# Stepwise replacements in a nanobody against a DUF302 domain-containing protein

The target is a DUF302 domain-containing protein from Bacteroidota: METQYTVTHISVKLESGFAEFTRELEAALGRLDVPALTKAGHDAEATTLAIKAMQGEDGMTLFNIEDLGHLLSLNGPSRTAKRYFVGNYLRASQIISTDIRLGLYAPLRVLVYEAEDQTAYAEYDLPSSQFSMFGDELITKSGFGLDTKLKNIITLADEWAKLKN

The starting nanobody, numbered sequentially along its chain, is: QVQLQESGGGLVQAGGSLRLSCAASGNTDGSRLSGWYRQAPGKEREFVAGIMSSFKTKYADSVKGRFTISRDNAKNTVYLQMNSLKPEDTAVYYCAVLVLYTSPNEPPKYYWGQGTQVTVSS

A model of the two together, with the target as the first chain:
């Protein structure tokens, strides 16, 4: 079965440079602490406490970073691009419990790259526009919440990074 | 809407200290970054110090080691402790707050105080 849906794509022209912005974005995000989660085991209370302790701004956690620079260098000059996998761990557990297919869309993906003119961009698909295709009220509401959280952490990192010494 | 009120400015001799306060009132939900800026006569406004709601700080090079920014979230107040003051620190000091809204349709917005005069005599 094929299903088509409309996705809203967000492109943010950053005021700060790639290096400064990615440093501040990474500092603002929480870090996934697998050892702490493993230690908590299947104890729901201990797991919740561990997740809350690793959260960053707006509850946003960094799950992974992929450097695309090597891939891009195969077809021209080396370029700078990173793909971030980010999300809110407690919110993700809630929506995936409701519909396991949300595991395809959580964590969220954010691409940060440097254009040819050295301008940095952050780009992502708006979470609510992806989540709404499942027709579930809770999942759609979670998507709108993530729209705001993602916009805010990107804005905060950019504003902080552009403050010059 | 956020209103900011600076206080604590004044006249001080070089080497002295002052503590500025910035009290925020109104809808302070979404206040994520607070800062101090200054403007000397005939100069553009310049960044002095900033603090995030997470207490992360940043300082202009000209004030590092002499100024300390801090915040009290219970009082919605941001402070600037200015030590080892120099005549070149003479300026009107402005408090600013960046508000990030909970709605994706609202742009982020800076709010500014009216300023407080700091004068450092030699």
């Amino acid at each position: 079965m094929e299903t088509q849906y409309t996705v809203t794509h967000i492109s943010v022209k950053l005021e700060s440079g790639f290096a400064e912005f990615t440093r501040e974005l990474e500092a603002a995000l929480g870090r996934l602490d697998v050892p702490a989660l493993t230690k908590a085991g299947h104890d729901a209370e201990a797991t919740t406490l561990a997740i809350k302790a690793m959260q960053g701004e707006d509850g946003m956690t960094l799950f992974n970073i992929e450097d695309l620079g090597h891939l891009l260098s195969l077809n021209g000059p080396s370029r700078t691009a990173k793909r971030y996998f980010v999300g809110n761990y407690l919110r993700a557990s809630q929506i995936i419990s409701t519909d396991i297919r949300l595991g395809l869309y959580a964590p969220l993906r954010v691409l940060v790259y440097e254009a040819e003119d050295q301008t940095a961009y952050a780009e992502y698909d708006l979470p609510s526009s992806q989540f709404s295709m499942f027709g579930d009220e809770l999942i759609t509401k979670s998507g709108f919440g993530l729209d705001t959280k993602l916009k805010n952490i990107i804005t905060l990192a950019d504003e902080w990074a552009k403050l010059k010494n | 809407q956020v209103q900011l009120q600076e206080s604590g400015g004044g006249l001080v001799q070089a080497g002295g200290s002052l503590r500025l306060s910035c009290a925020a009132s109104g809808n302070t939900d979404g206040s994520r970054l607070s800062g101090w800026y200054r403007q000397a006569p005939g100069k553009e406004r310049e960044f002095v110090a900033g603090i995030m709601s997470s207490f992360k700080t940043k300082y202009a090079d000209s004030v590092k080691g002499r100024f300390t920014i801090s915040r009290d979230n219970a009082k919605n107040t941001v402070y600037l402790q200015m030590n080892s003051l120099k005549p070149e620190d003479t300026a009107v000091y402005y408090c600013a707050v960046l508000v990030l809204y909970t709605s994706p349709n609202e742009p982020p917005k800076y709010y500014w105080g009216q300023g407080t005069q700091v004068t450092v005599s030699s």

All structures and binding effects here are computed, not measured, and may be mistaken.

(1) The first step is M52L+Y110D. The binder's Met52, in CDR2, rests against target Leu156 and Trp160, while Tyr110, in CDR3, hydrogen-bonds to target Glu159. The pair makes little difference to predicted binding, so the starting sequence remains the working design. Leu52 keeps the same hydrophobic partners, whereas Asp110 has no lasting contact. The tyrosine may be dispensable, or a new salt bridge from binder Lys58 to target Glu24 may offset its loss.

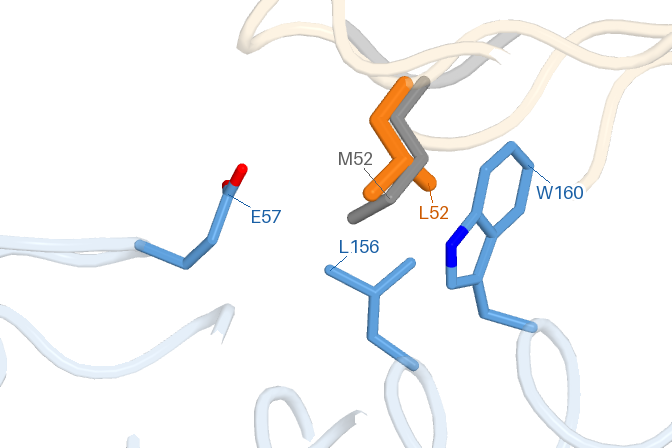
M52L, with the old side chain gray, the new one orange, and target Glu57, Leu156 and Trp160 blue. In every panel, a dashed line is a polar contact in that particular model; only those that persist from model to model count as bonds in the text.

(2) In L33Y+Y101F+S103D, CDR1's Leu33 starts among target Leu156, Glu159, Trp160 and Leu163. In CDR3, the backbone of Tyr101 hydrogen-bonds to target Asn152, and Ser103 grazes target Thr148. With these replacements, binding is expected to be compromised, and they are set aside. Tyr33 reaches only Trp160 and Leu163, the bond to Asn152 disappears, and Asp103 finds no partner. An aromatic ring may fit poorly at position 33, although its effect is not isolated.

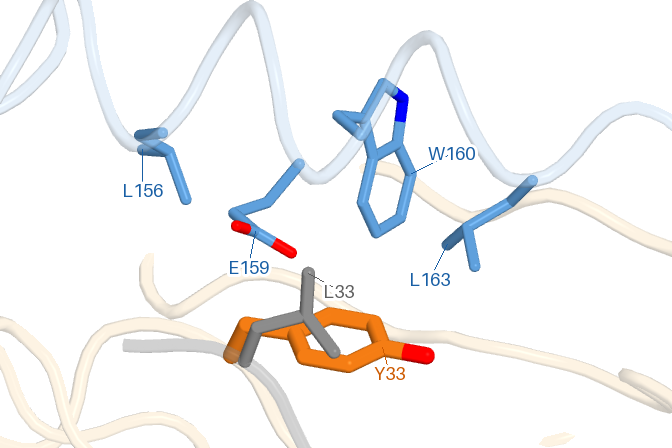
L33Y with target Leu156, Glu159, Trp160 and Leu163.

(3) M52S+L98I+P108Y alters the binder's Met52, which covers target Leu156 and Trp160, and CDR3's Leu98 and Pro108, which meet target Glu159 and Thr155, respectively. Edited this way, the binder is predicted to bind far less strongly, and the working design stands. Ser52 hydrogen-bonds to target Glu57 but leaves Leu156. Ile98 stays on Glu159, to which Tyr108 adds a hydrogen bond. The new polar bonds may not repay the lost hydrophobic burial.

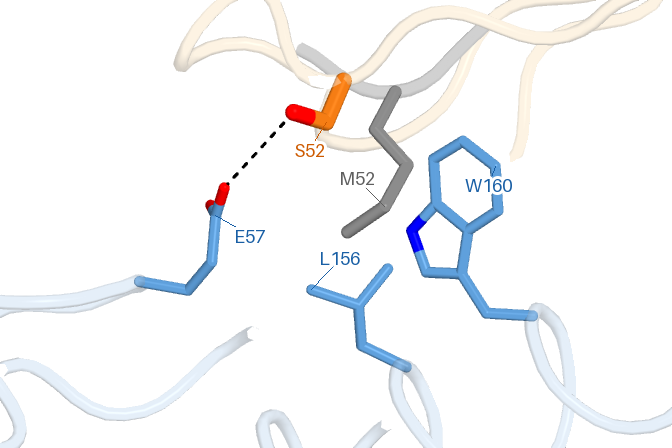
M52S with target Glu57, Leu156 and Trp160.

(4) G50I+I51L+L98N replaces CDR2's Gly50 and Ile51, both at the fringe of target Trp160, and the binder's Leu98 beside target Glu159. Once these are introduced, the nanobody becomes a much weaker binder in the prediction, and they are dropped. No reliable bound arrangement emerges, so contacts cannot explain the result. Crowding at position 50 and lost hydrophobicity at position 98 are both possible causes.

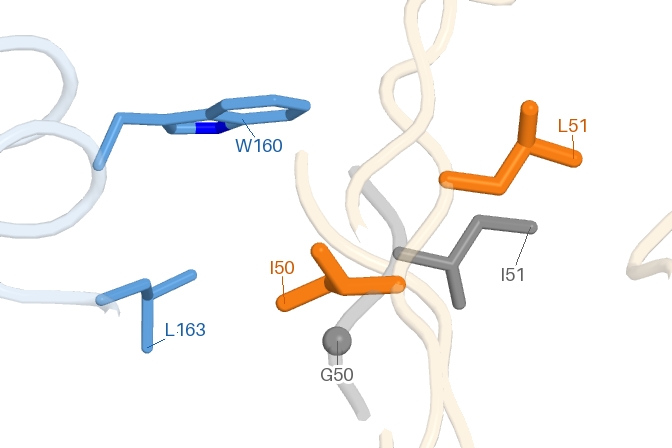
G50I+I51L with target Trp160 and Leu163.

(5) Next comes R32T+L33S+M52Y. CDR1's Arg32 forms salt bridges with target Glu57 and Asp58, and the binder's Leu33 and Met52 share target Leu156 and Trp160. The combination hurts predicted binding and is not kept. Thr32 only brushes Glu57, and Ser33 retains only Trp160, now with a hydrogen bond. Tyr52 spreads further and hydrogen-bonds to target Glu24, which apparently cannot make up for the lost charge pairing and aliphatic contact.

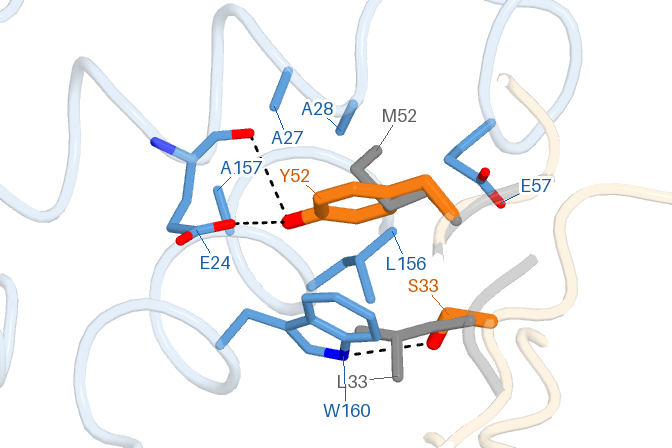
M52Y+L33S, with the old binder superimposed on the new pose, near target Glu24, Glu57, Leu156 and Trp160.

(6) P104L+Y110I concerns CDR3, where the backbone of Pro104 hydrogen-bonds to target Lys151 and Tyr110 engages target Glu159. With both replaced, modelled binding is essentially untouched, and the working design stays. Leu104 lies against target Leu126 and Asp147, while Ile110 has no stable partner. The tyrosine again seems expendable, though the leucine's new contacts could mask a cost.

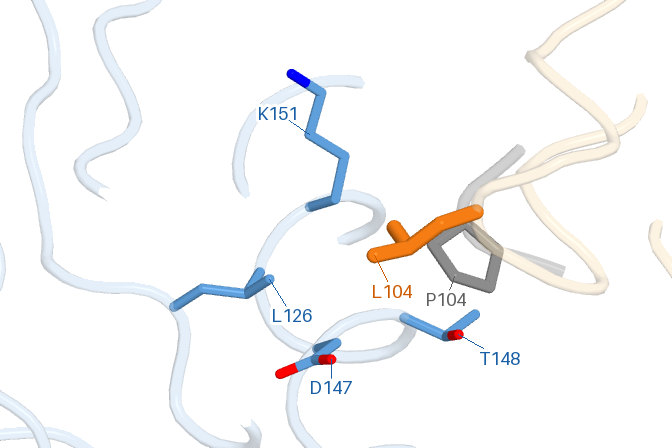
P104L with target Leu126, Asp147, Thr148 and Lys151.

(7) M52F+L100N changes the binder's Met52, on target Leu156 and Trp160, and CDR3's Leu100, which lies along target Asn152, Thr155 and Leu156. The edited binder is expected to bind far less strongly and is discarded. Phe52 keeps methionine's partners and adds target Ala28 and Glu57. Asn100 hydrogen-bonds to Asn152 but gives up Thr155 and Leu156. A polar amide probably covers this helix poorly, and the rigid ring may also displace its neighbours.

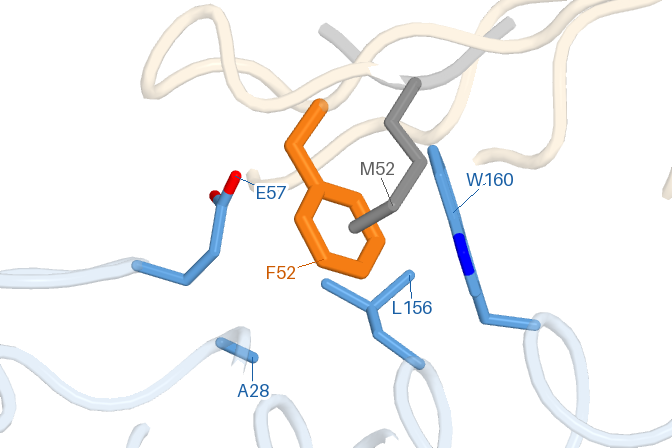
M52F with target Ala28, Glu57, Leu156 and Trp160.

(8) L33V+K56L+Y110D replaces the binder's Leu33 and Tyr110, both touching target Glu159, and CDR2's Lys56, which pairs with target Glu24 and leans on Trp160. Once these are in place, computed binding weakens, so the working design is retained. Val33 holds target Leu156 and Trp160 but misses Glu159 and Leu163, Leu56 meets only target Ala27, and Asp110 is disengaged. Since Y110D is tolerated in step 1, the shortened residue 33 and the lost salt bridge are likelier causes.

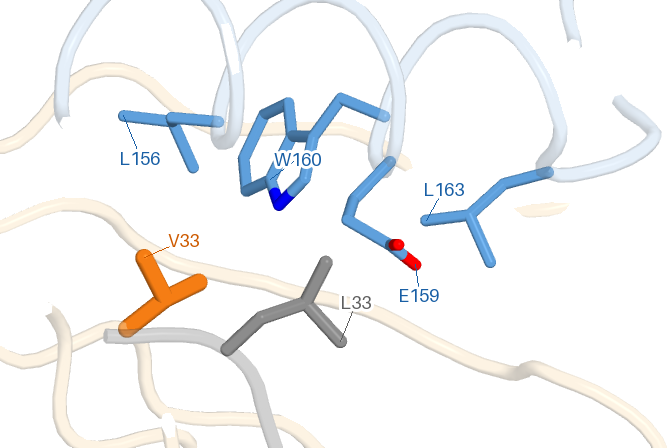
L33V with target Leu156, Glu159, Trp160 and Leu163.

(9) Consider K56R+Y101A+T102R. The binder's Lys56 contacts target Glu24 and Trp160, and the backbones of its Tyr101 and Thr102 hydrogen-bond to target Asn152 and Thr148, respectively. This set helps predicted binding and enters the working design. Arg56 preserves the salt bridge and the tryptophan contact, Ala101 keeps the backbone bond, and Arg102 only skims Thr148. Binder Pro104 and Pro108 gain contact with target Phe144 and Lys151, respectively. Arginine's flat, charged group may suit a site between an acid and an aromatic ring, but no single replacement can be credited.

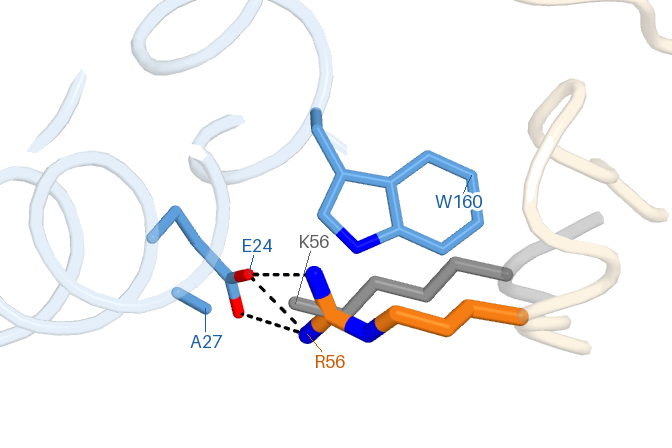
K56R with target Glu24, Ala27 and Trp160.

(10) K58I+R102Q acts on CDR2's Lys58, which hydrogen-bonds to the backbone of target Trp160 and Leu163, and on binder Arg102, marginally touching target Thr148. With this pair, binding is predicted to be severely compromised, and neither is adopted. Gln102 remains peripheral. Ile58 sits against target Trp160, Leu163 and Lys164, but its side chain cannot donate hydrogen bonds, and binder Arg56 now lies near the like-charged Lys164. Lysine's amine probably anchors the end of the target helix.

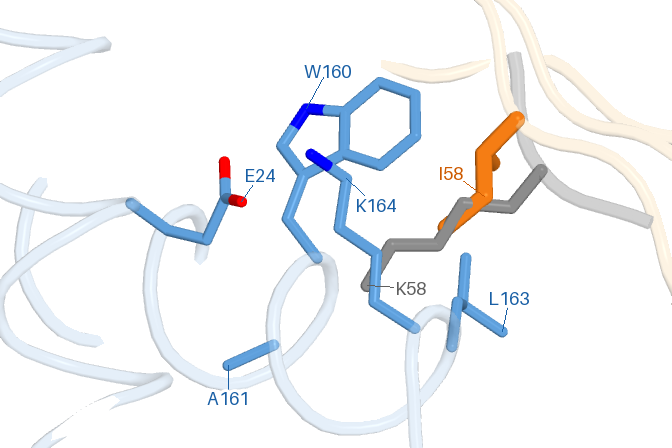
K58I with target Glu24, Trp160, Ala161, Leu163 and Lys164.

(11) G50R+M52I returns to CDR2, where Gly50 scarcely reaches target Trp160 and Met52 covers both that residue and Leu156. So edited, the binder is modelled to bind much less strongly, and the working design is unchanged. Arg50 forms a salt bridge with target Glu159 and contacts Trp160 and Leu163, while Ile52 keeps methionine's partners. Although binder Arg32 leaves Leu156, the contacts hardly explain so large a decline. Together with step 4, the result hints that bulk at position 50 is costly.

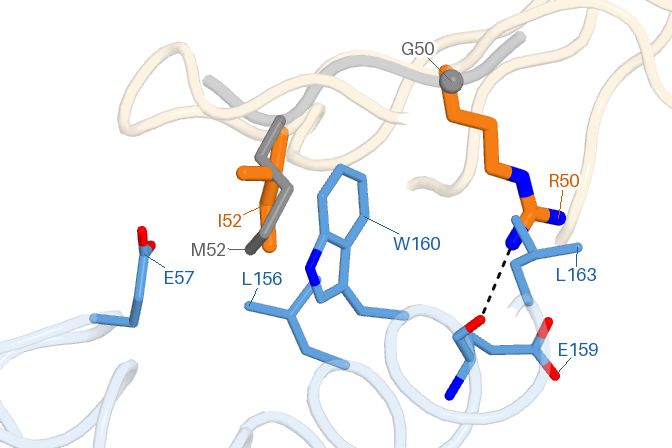
G50R+M52I with target Glu57, Leu156, Glu159, Trp160 and Leu163.

(12) L33I+N105D exchanges the binder's Leu33, set among target Leu156, Glu159, Trp160 and Leu163, and CDR3's Asn105, which has no persistent contact. Once they are introduced, the nanobody becomes a tighter predicted binder, and both are carried forward. Ile33 keeps all of those partners except Leu163, and Asp105 stays free. Binder Arg32 and Leu100 settle against target Glu57, and binder Pro108 against target Asn152. Isoleucine's branching may seat the loops better, though the aspartate could also contribute.

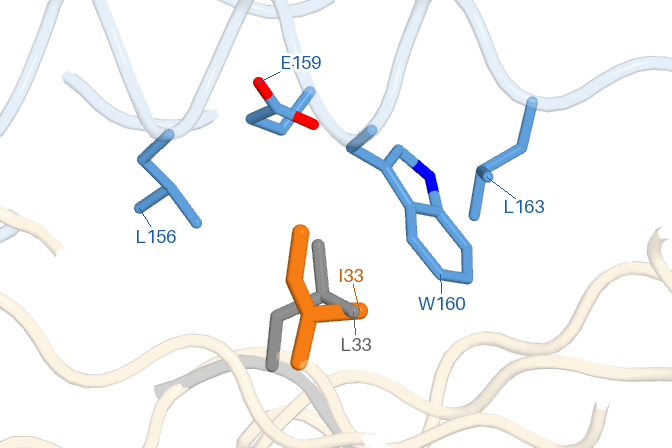
L33I with target Leu156, Glu159, Trp160 and Leu163.

(13) The next step, L98I+P104S+Y110F, lies within CDR3. Leu98 touches target Leu156 and Glu159, Pro104 rests on target Phe144, and Tyr110 also meets Glu159. The set greatly hurts predicted binding and is rejected. Ile98 loses Leu156, Ser104 keeps Phe144 and adds backbone bonds to target Thr148 and Lys151, and Phe110 stays on Glu159. The contacts gained in step 12 vanish. Leucine's shape may matter at position 98, since L98I also accompanies the large decline in step 3.

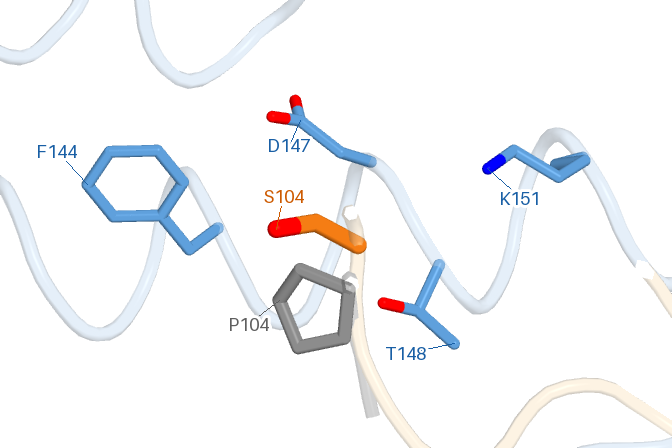
P104S with target Phe144, Asp147, Thr148 and Lys151.

(14) I33V+P104T+Y110G replaces the binder's Ile33 and Tyr110, both adjoining target Glu159, and its Pro104 on target Phe144. With these changes, binding is expected to be badly compromised, so the working design holds. Neither Val33 nor Gly110 reaches Glu159, while Thr104 retains Phe144 and gains a backbone bond to target Thr148. Binder Arg32 loses its salt bridge to target Glu57. Shrinking both side chains around Glu159 plausibly loosens the wider interface.

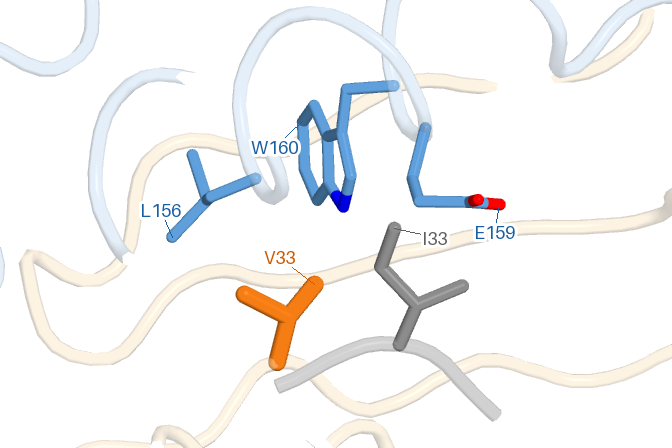
I33V with target Leu156, Glu159 and Trp160.

(15) Y59W+A101Q+P104Y involves CDR2's Tyr59, which grazes target Lys164 and Asn165, along with binder Ala101, backbone-bonded to target Asn152, and binder Pro104, on target Phe144. This variant is predicted to bind less strongly and is not retained. Trp59 stays marginal, Gln101 adds a hydrogen bond to target Thr148, and Tyr104 extends to target Asp147. However, binder Leu98 parts from target Leu156, and binder Leu100 from target Glu57. Gains at the loop tip may come at the expense of the central fit.

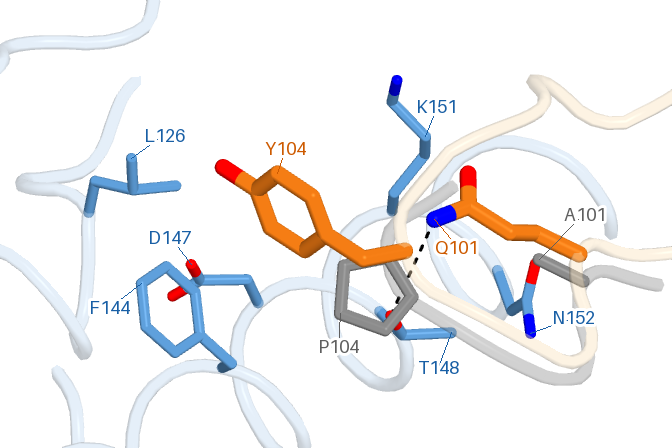
A101Q+P104Y with target Phe144, Asp147, Thr148 and Asn152.

The best design is that of step 12, which carries L33I+K56R+Y101A+T102R+N105D and is predicted to bind far better than the start: QVQLQESGGGLVQAGGSLRLSCAASGNTDGSRISGWYRQAPGKEREFVAGIMSSFRTKYADSVKGRFTISRDNAKNTVYLQMNSLKPEDTAVYYCAVLVLARSPDEPPKYYWGQGTQVTVSS

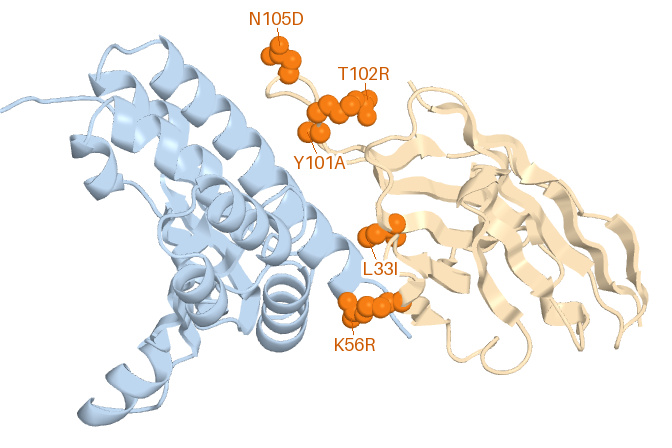
The final complex, with the target pale blue, the binder pale orange, and side chains that differ from the start as orange spheres.

The predictions favor a binder that covers the target helix from Asn152 to Trp160 with aliphatic side chains: isoleucine at position 33, methionine or perhaps leucine at 52, and leucine at 98 and 100. Positive charges border this patch, with binder Arg32 facing target Glu57, binder Arg56 facing target Glu24, and binder Lys58 bonding to the backbone at the helix end. Alanine suffices for the backbone bond at position 101, prolines serve at 104 and 108, and Tyr110 is replaceable in some combinations.

Because every step combines replacements, these preferences remain inferences. Within that limit, the predictions argue against bulk at position 50, smaller or aromatic residues at 33 and 52, polar residues at 98 and 100, isoleucine at 98, and removal of the bordering positive charges. Extra hydrogen bonds do not appear to compensate for a disturbed hydrophobic centre.